A methionine on one helix of the target, a carrier domain-containing protein from the Rhizobium/Agrobacterium group, sits between a hydrophobic patch and a loop with exposed backbone. A 67-residue minibinder lays three helices across this site. All structures and binding outcomes here come from computation, and none has been tested by experiment.

Target sequence: MLDVRSIIRFSLEQSGLGPTRIAEVLAGSQMFGATGILNSLELVHFVARLSEELNIDVFTFMSDLDITSSTAFQSIDDLSRFIESKVNRAA

Starting binder: NEEFKPPLKAIKTERMVKVDLKVVNAMIEQVRKRIAKGGTEELEQTLKGFEEAKEALEELLREFENA

Structure prediction before any mutation:
């Protein structure tokens, strides 16, 4: 069974975030944007690490993840739903 | 006070930098397309952030290639 929250946590750790900011993301804080936890470079890192953990090609992953219109980075719940849709689609 | 330094320390290989560059280039394209339809100051700041991230990653890549 895929543990999406553990994958997200690991990808955040690989992006250089400390434990306090990781805890804020896992509690549901907005991940990117004016009030988001991650800055631009951290988000780039996170998406890169996440695509590798999920074994999904970056271009395929990004085709459904438009940072200007997607809700995926508004909360960990929204991101989890996005990830599950990408992974379960192949089933 | 540069937020980019801690995330750059997390990059351990040239391959990782190249993956990051693919991601940032896609993000820049997405933001530029959205700005072309009617930009905002927030979108312009977002673009600037990704462009600065790309510049930092390109500098790091040069360091790996010159090592």

Each round makes substitutions in the best design so far, and they carry forward only if predicted binding improves.

What happens when the starting binder receives L8R and R15E?

Predicted binding is essentially unchanged. In helix 1, L8 rests against target L41, and in helix 2, R15 forms a salt bridge with target E52. Neither replacement keeps a steady contact, and binder F4 and P7 also leave L41. The contacts do not explain why these losses cost so little.

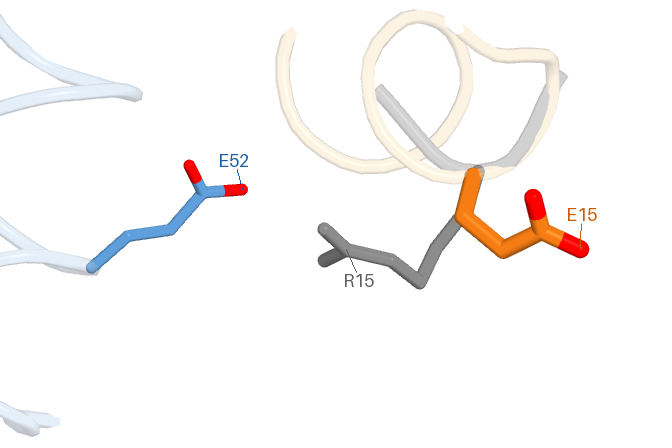
R15E beside target E52, with the old side chain gray, the new one orange and the target's residues blue. These views use one predicted model apiece and draw its polar contacts as dashes; the description keeps to bonds found in a majority of the models.

How does the binder fare with M27H and Q30L, both in helix 2?

Predicted binding is reduced. M27 lies against target L43, V47 and M62, whereas histidine reaches M62 and I67. Q30 hydrogen-bonds to the target backbone at M62, L65 and I67, while leucine only touches M62. Leaving those backbone groups without a polar partner may be costly, though the histidine could share the blame.

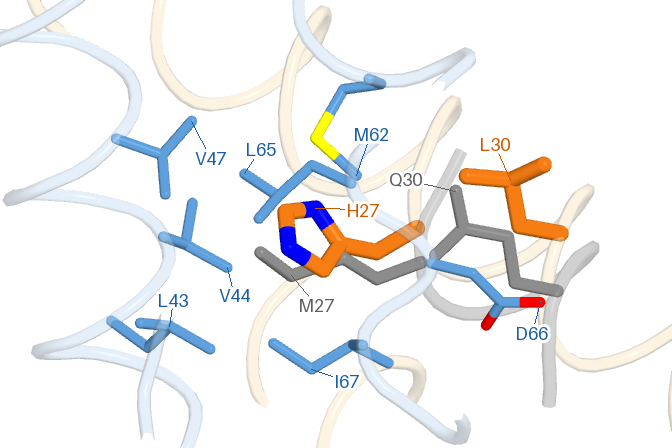
M27H and Q30L with target L43, V47, M62, L65 and I67.

What about M27F together with V31Q?

The pair leaves predicted binding about the same. Phenylalanine keeps the methionine's partners and adds target V44, L65 and I67, while binder position 31 shifts from target T68 to I67. Binder Q30 loses its hydrogen bond to I67, which may offset the extra packing.

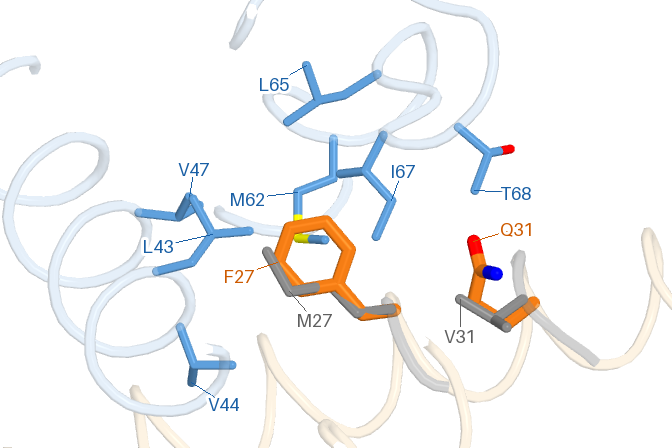
M27F and V31Q with target V44, M62, L65, I67 and T68.

Do E3L and V19R make a difference?

Predicted binding holds level. In helix 1, E3 only grazes target N39, and leucine finds no lasting partner. In helix 2, R19 keeps the valine's contacts with target A48 and E52 and adds hydrogen bonds to S51 and the backbone of A48 and I56. It also approaches target R49, so repulsion may cancel the gain.

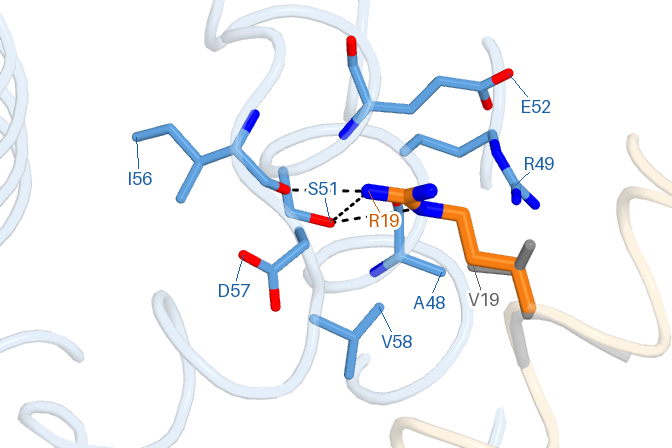
V19R among target A48, R49, S51, E52 and I56.

What follows from I11S and D20Q?

There is no real change in predicted binding. Serine gives up the contact that I11, in a binder loop, makes with target H45. In helix 2, glutamine loses the hydrogen bond from D20 to H45 and the salt bridge to target R49, but still lies against V44 and H45. Those polar links appear dispensable.

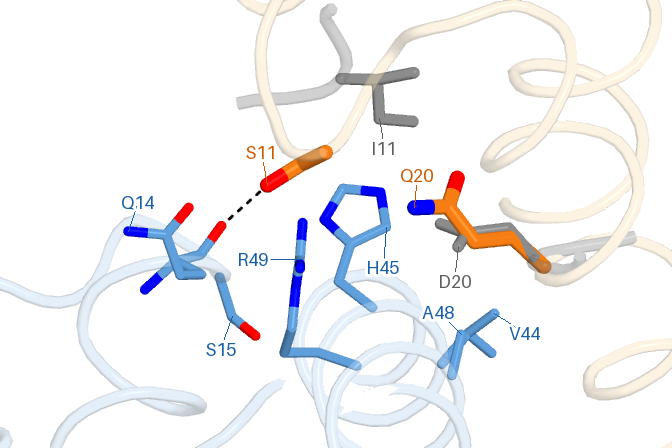
D20Q and I11S near target V44, H45, A48 and R49.

How do M16E and V19W play out in helix 2?

They reduce predicted binding. E16 touches target R49 as methionine does, without forming a salt bridge. Tryptophan trades the valine's target partners, A48 and E52, for V58, and helix 1 loses contacts with target L41 and E42. A rigid ring may fit here less easily than flexible arginine, but this round cannot separate the two substitutions.

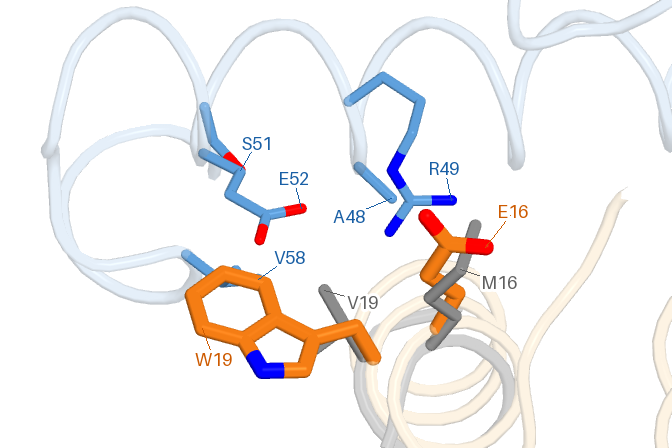
V19W and M16E with target A48, R49, E52 and V58.

Where does a round of D20L and Q30S lead?

Predicted binding stays roughly unchanged. Leucine keeps the aspartate's packing against target V44 and H45 without its polar bonds. Serine loses the glutamine's hold on the target backbone, while binder R34 gains a hydrogen bond to target T68. That bond may compensate, or a small polar residue may leave the backbone open to water.

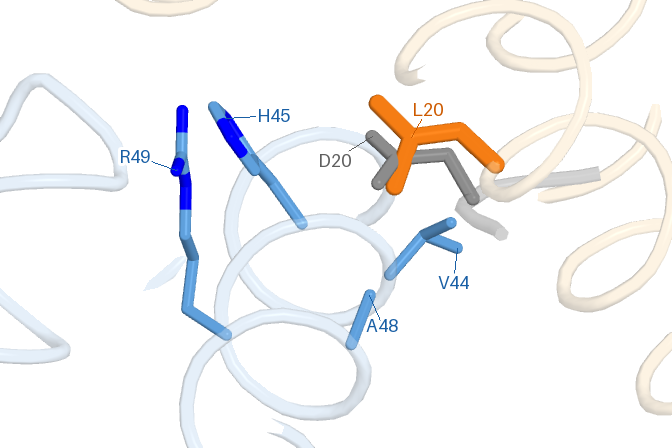
D20L beside target V44, H45, A48 and R49.

And if the substitutions are E3K and D20Y?

Predicted binding is reduced. K3 gains a backbone hydrogen bond with target N39. Y20 still hydrogen-bonds to target H45 but loses V44 and the R49 salt bridge, and binder I11, M16 and V19 each shed a contact. The bulky ring plausibly disturbs the packing around it.

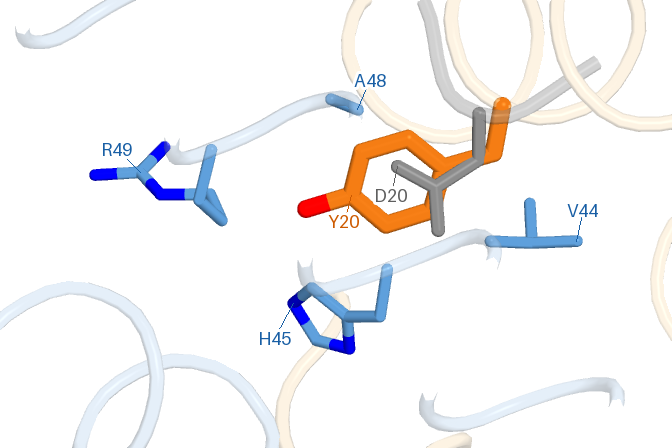
D20Y with target V44, H45, A48 and R49.

What comes of pairing D20K with L57W?

The result is reduced predicted binding. Lysine keeps a hydrogen bond to target H45 but leaves V44, and its positive charge cannot pair with R49. In helix 3, W57 retains target L41 and adds V44, while binder F4 and L8 lose L41. Either the charge reversal or crowding by tryptophan could be responsible.

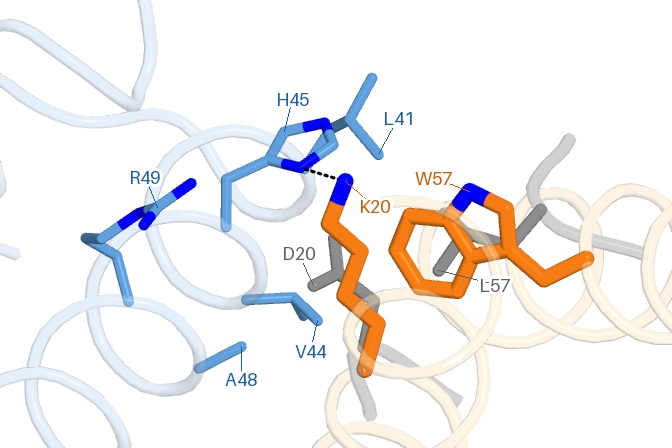
D20K and L57W with target L41, V44, H45 and R49.

How does the binder respond to M16L and L43F?

Predicted binding is improved, making this the best design so far. In helix 3, the binder's L43 hardly reaches target T68, whereas phenylalanine settles against it. L16 only brushes target R49, which M16 packed against, and binder D20 loses its salt bridge. Better cover of the target loop is a likely reason, although neither substitution is tested alone.

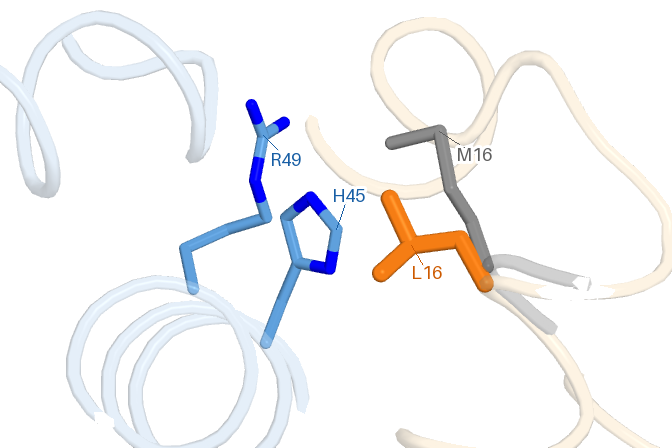
M16L near target H45 and R49.

With those two carried forward, what do L8Q and Q30F do?

Predicted binding is greatly reduced. Q8 loses the leucine's contact with target L41, and binder E3 and F4 also let go. F30 touches target M62 and S63 in place of hydrogen-bonding to the backbone of L65 and I67. Since L8R and Q30S were tolerated, the trouble may be a large nonpolar group beside that backbone, or the loosening of both regions at once.

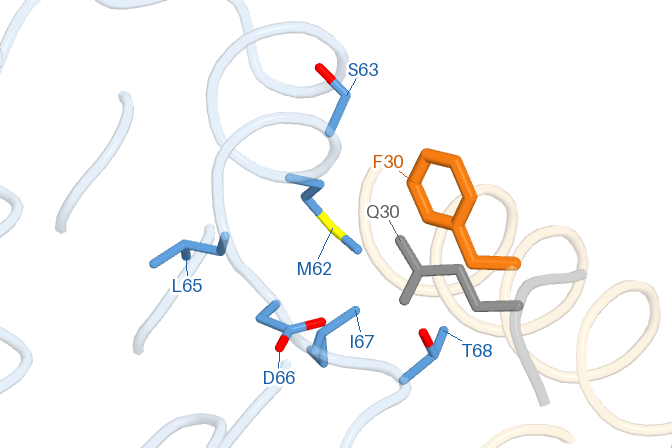
Q30F with target M62, S63, L65, D66 and I67.

What is the effect of F4H with R15E?

This round reduces predicted binding. Histidine loses the packing of F4 against target N39 and L41, glutamate loses the salt bridge to target E52, and binder P7 comes away too. R15E was tolerated earlier, which casts suspicion on the more polar ring at position 4, though the surrounding design now differs.

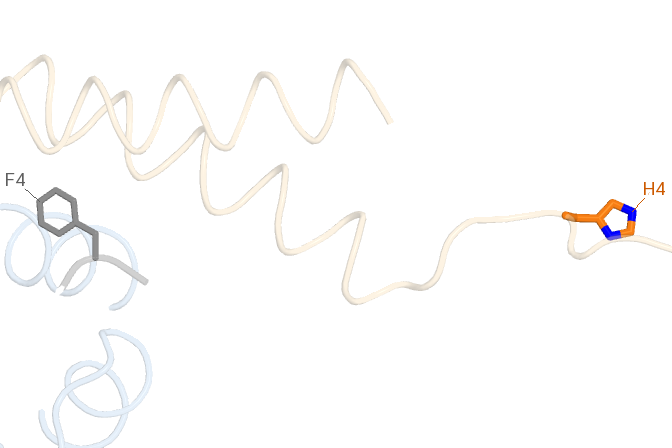
F4H, with the old binder laid onto the new pose and no target residue close enough to draw.

How do the neighbours A26M and M27L perform?

They improve predicted binding, and both join the best design so far. A26 touches only target M62, while the longer methionine spans V58, F59 and M62. L27 keeps M62 and exchanges target L43 and V47 for I67. Wider cover of the hydrophobic patch probably helps, but the credit belongs to the pair.

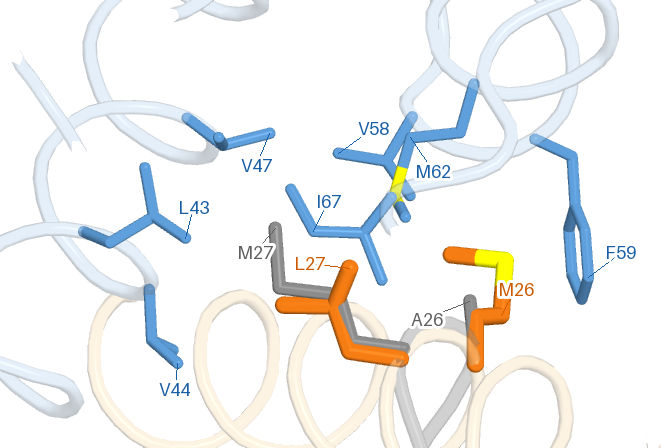
M27L and A26M with target L43, V47, V58, F59, M62 and I67.

What happens when this design takes on L16Q and V23Y?

Predicted binding is sharply reduced. Q16 makes fuller contact with target R49 than leucine does. V23, central in helix 2, sits among target V44, V47, A48, V58 and M62. Tyrosine adds F61 and a hydrogen bond to S51 but loses V44, and binder F4 detaches. The ring may be too large for this hollow, shifting the binder despite the new contacts.

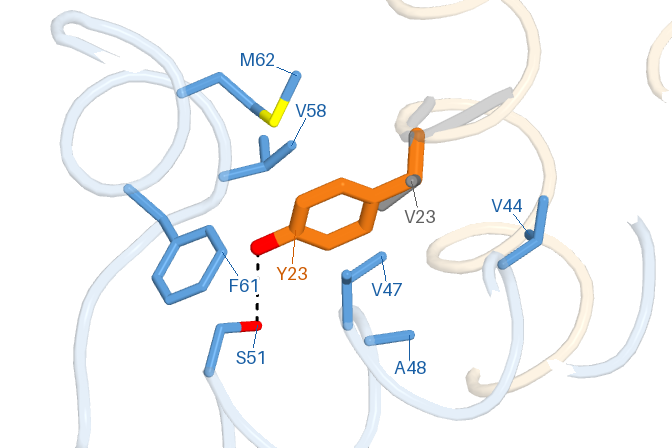
V23Y among target V44, V47, S51, V58, F61 and M62.

What about Q30L combined with F50G?

A large reduction in predicted binding follows. L30 merely skims the target loop, without the glutamine's hydrogen bonds. F50 reaches from helix 3 to target F32, S40, L43, V44 and I67, while glycine keeps only a faint touch on S40. Emptying that pocket probably adds to the cost of Q30L, and glycine may also weaken the helix.

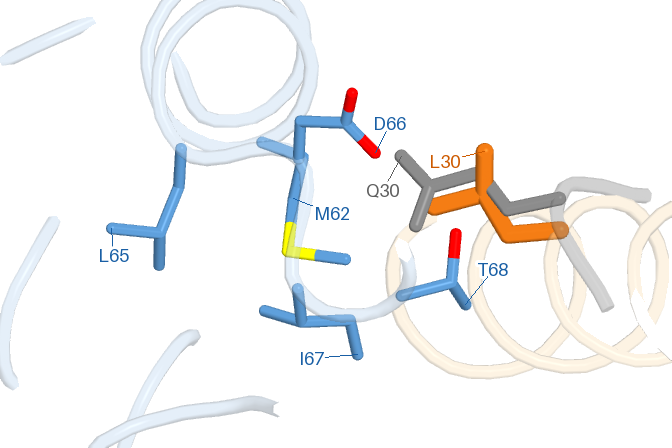
Q30L beside target M62, L65, D66, I67 and T68.

How do F4Y and P7I turn out in helix 1?

Predicted binding is about unchanged. Tyrosine keeps the phenylalanine's contacts with target N39 and L41. Isoleucine adds target S15 and H45 to the proline's L41 and E42, while binder E3 loses its backbone hydrogen bond to N39. The gains and the loss may simply balance.

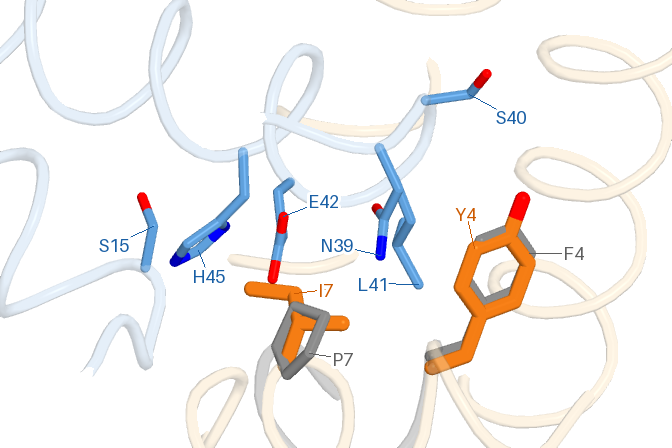
P7I and F4Y with target S15, N39, L41, E42 and H45.

Which design is best overall?

It carries M16L, A26M, M27L and L43F. Its predicted binding is greatly improved over the start, and its interface is modelled with confidence.

Final binder: NEEFKPPLKAIKTERLVKVDLKVVNMLIEQVRKRIAKGGTEEFEQTLKGFEEAKEALEELLREFENA

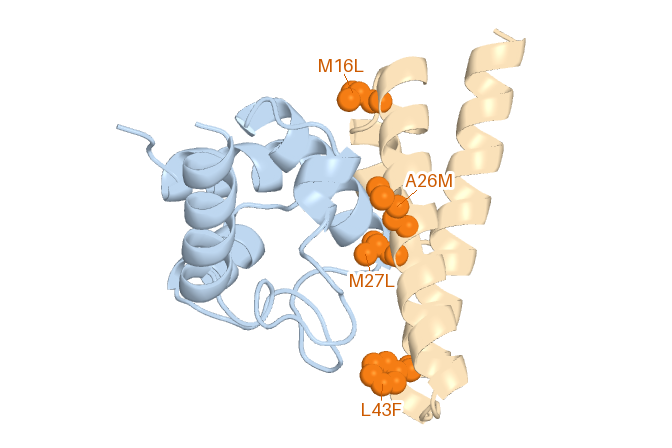
The final complex, with the target pale blue, the binder pale orange and the side chains that differ from the start as orange spheres.

So what does this target want from a binder?

The predictions favor a closely fitted hydrophobic core, although every lesson rests on paired substitutions. On the binder, that means a small valine at 23, methionine at 26 and leucine at 27 around target M62, and phenylalanine at 50 in the pocket by target F32. At the target loop, they favor phenylalanine at binder position 43 and a polar residue at 30, where glutamine bonds to the backbone. Phenylalanine or tyrosine at binder position 4 covers target L41, and aspartate, glutamine or leucine at 20 keeps contact with target V44 and H45.

The predictions disfavor designs with large rings at binder positions 19, 20 or 23, lysine at 20, histidine at 4 or 27, leucine or phenylalanine at 30, or glycine at 50. Salt bridges appear to matter less than fit, and added contacts alone do not ensure improved predicted binding.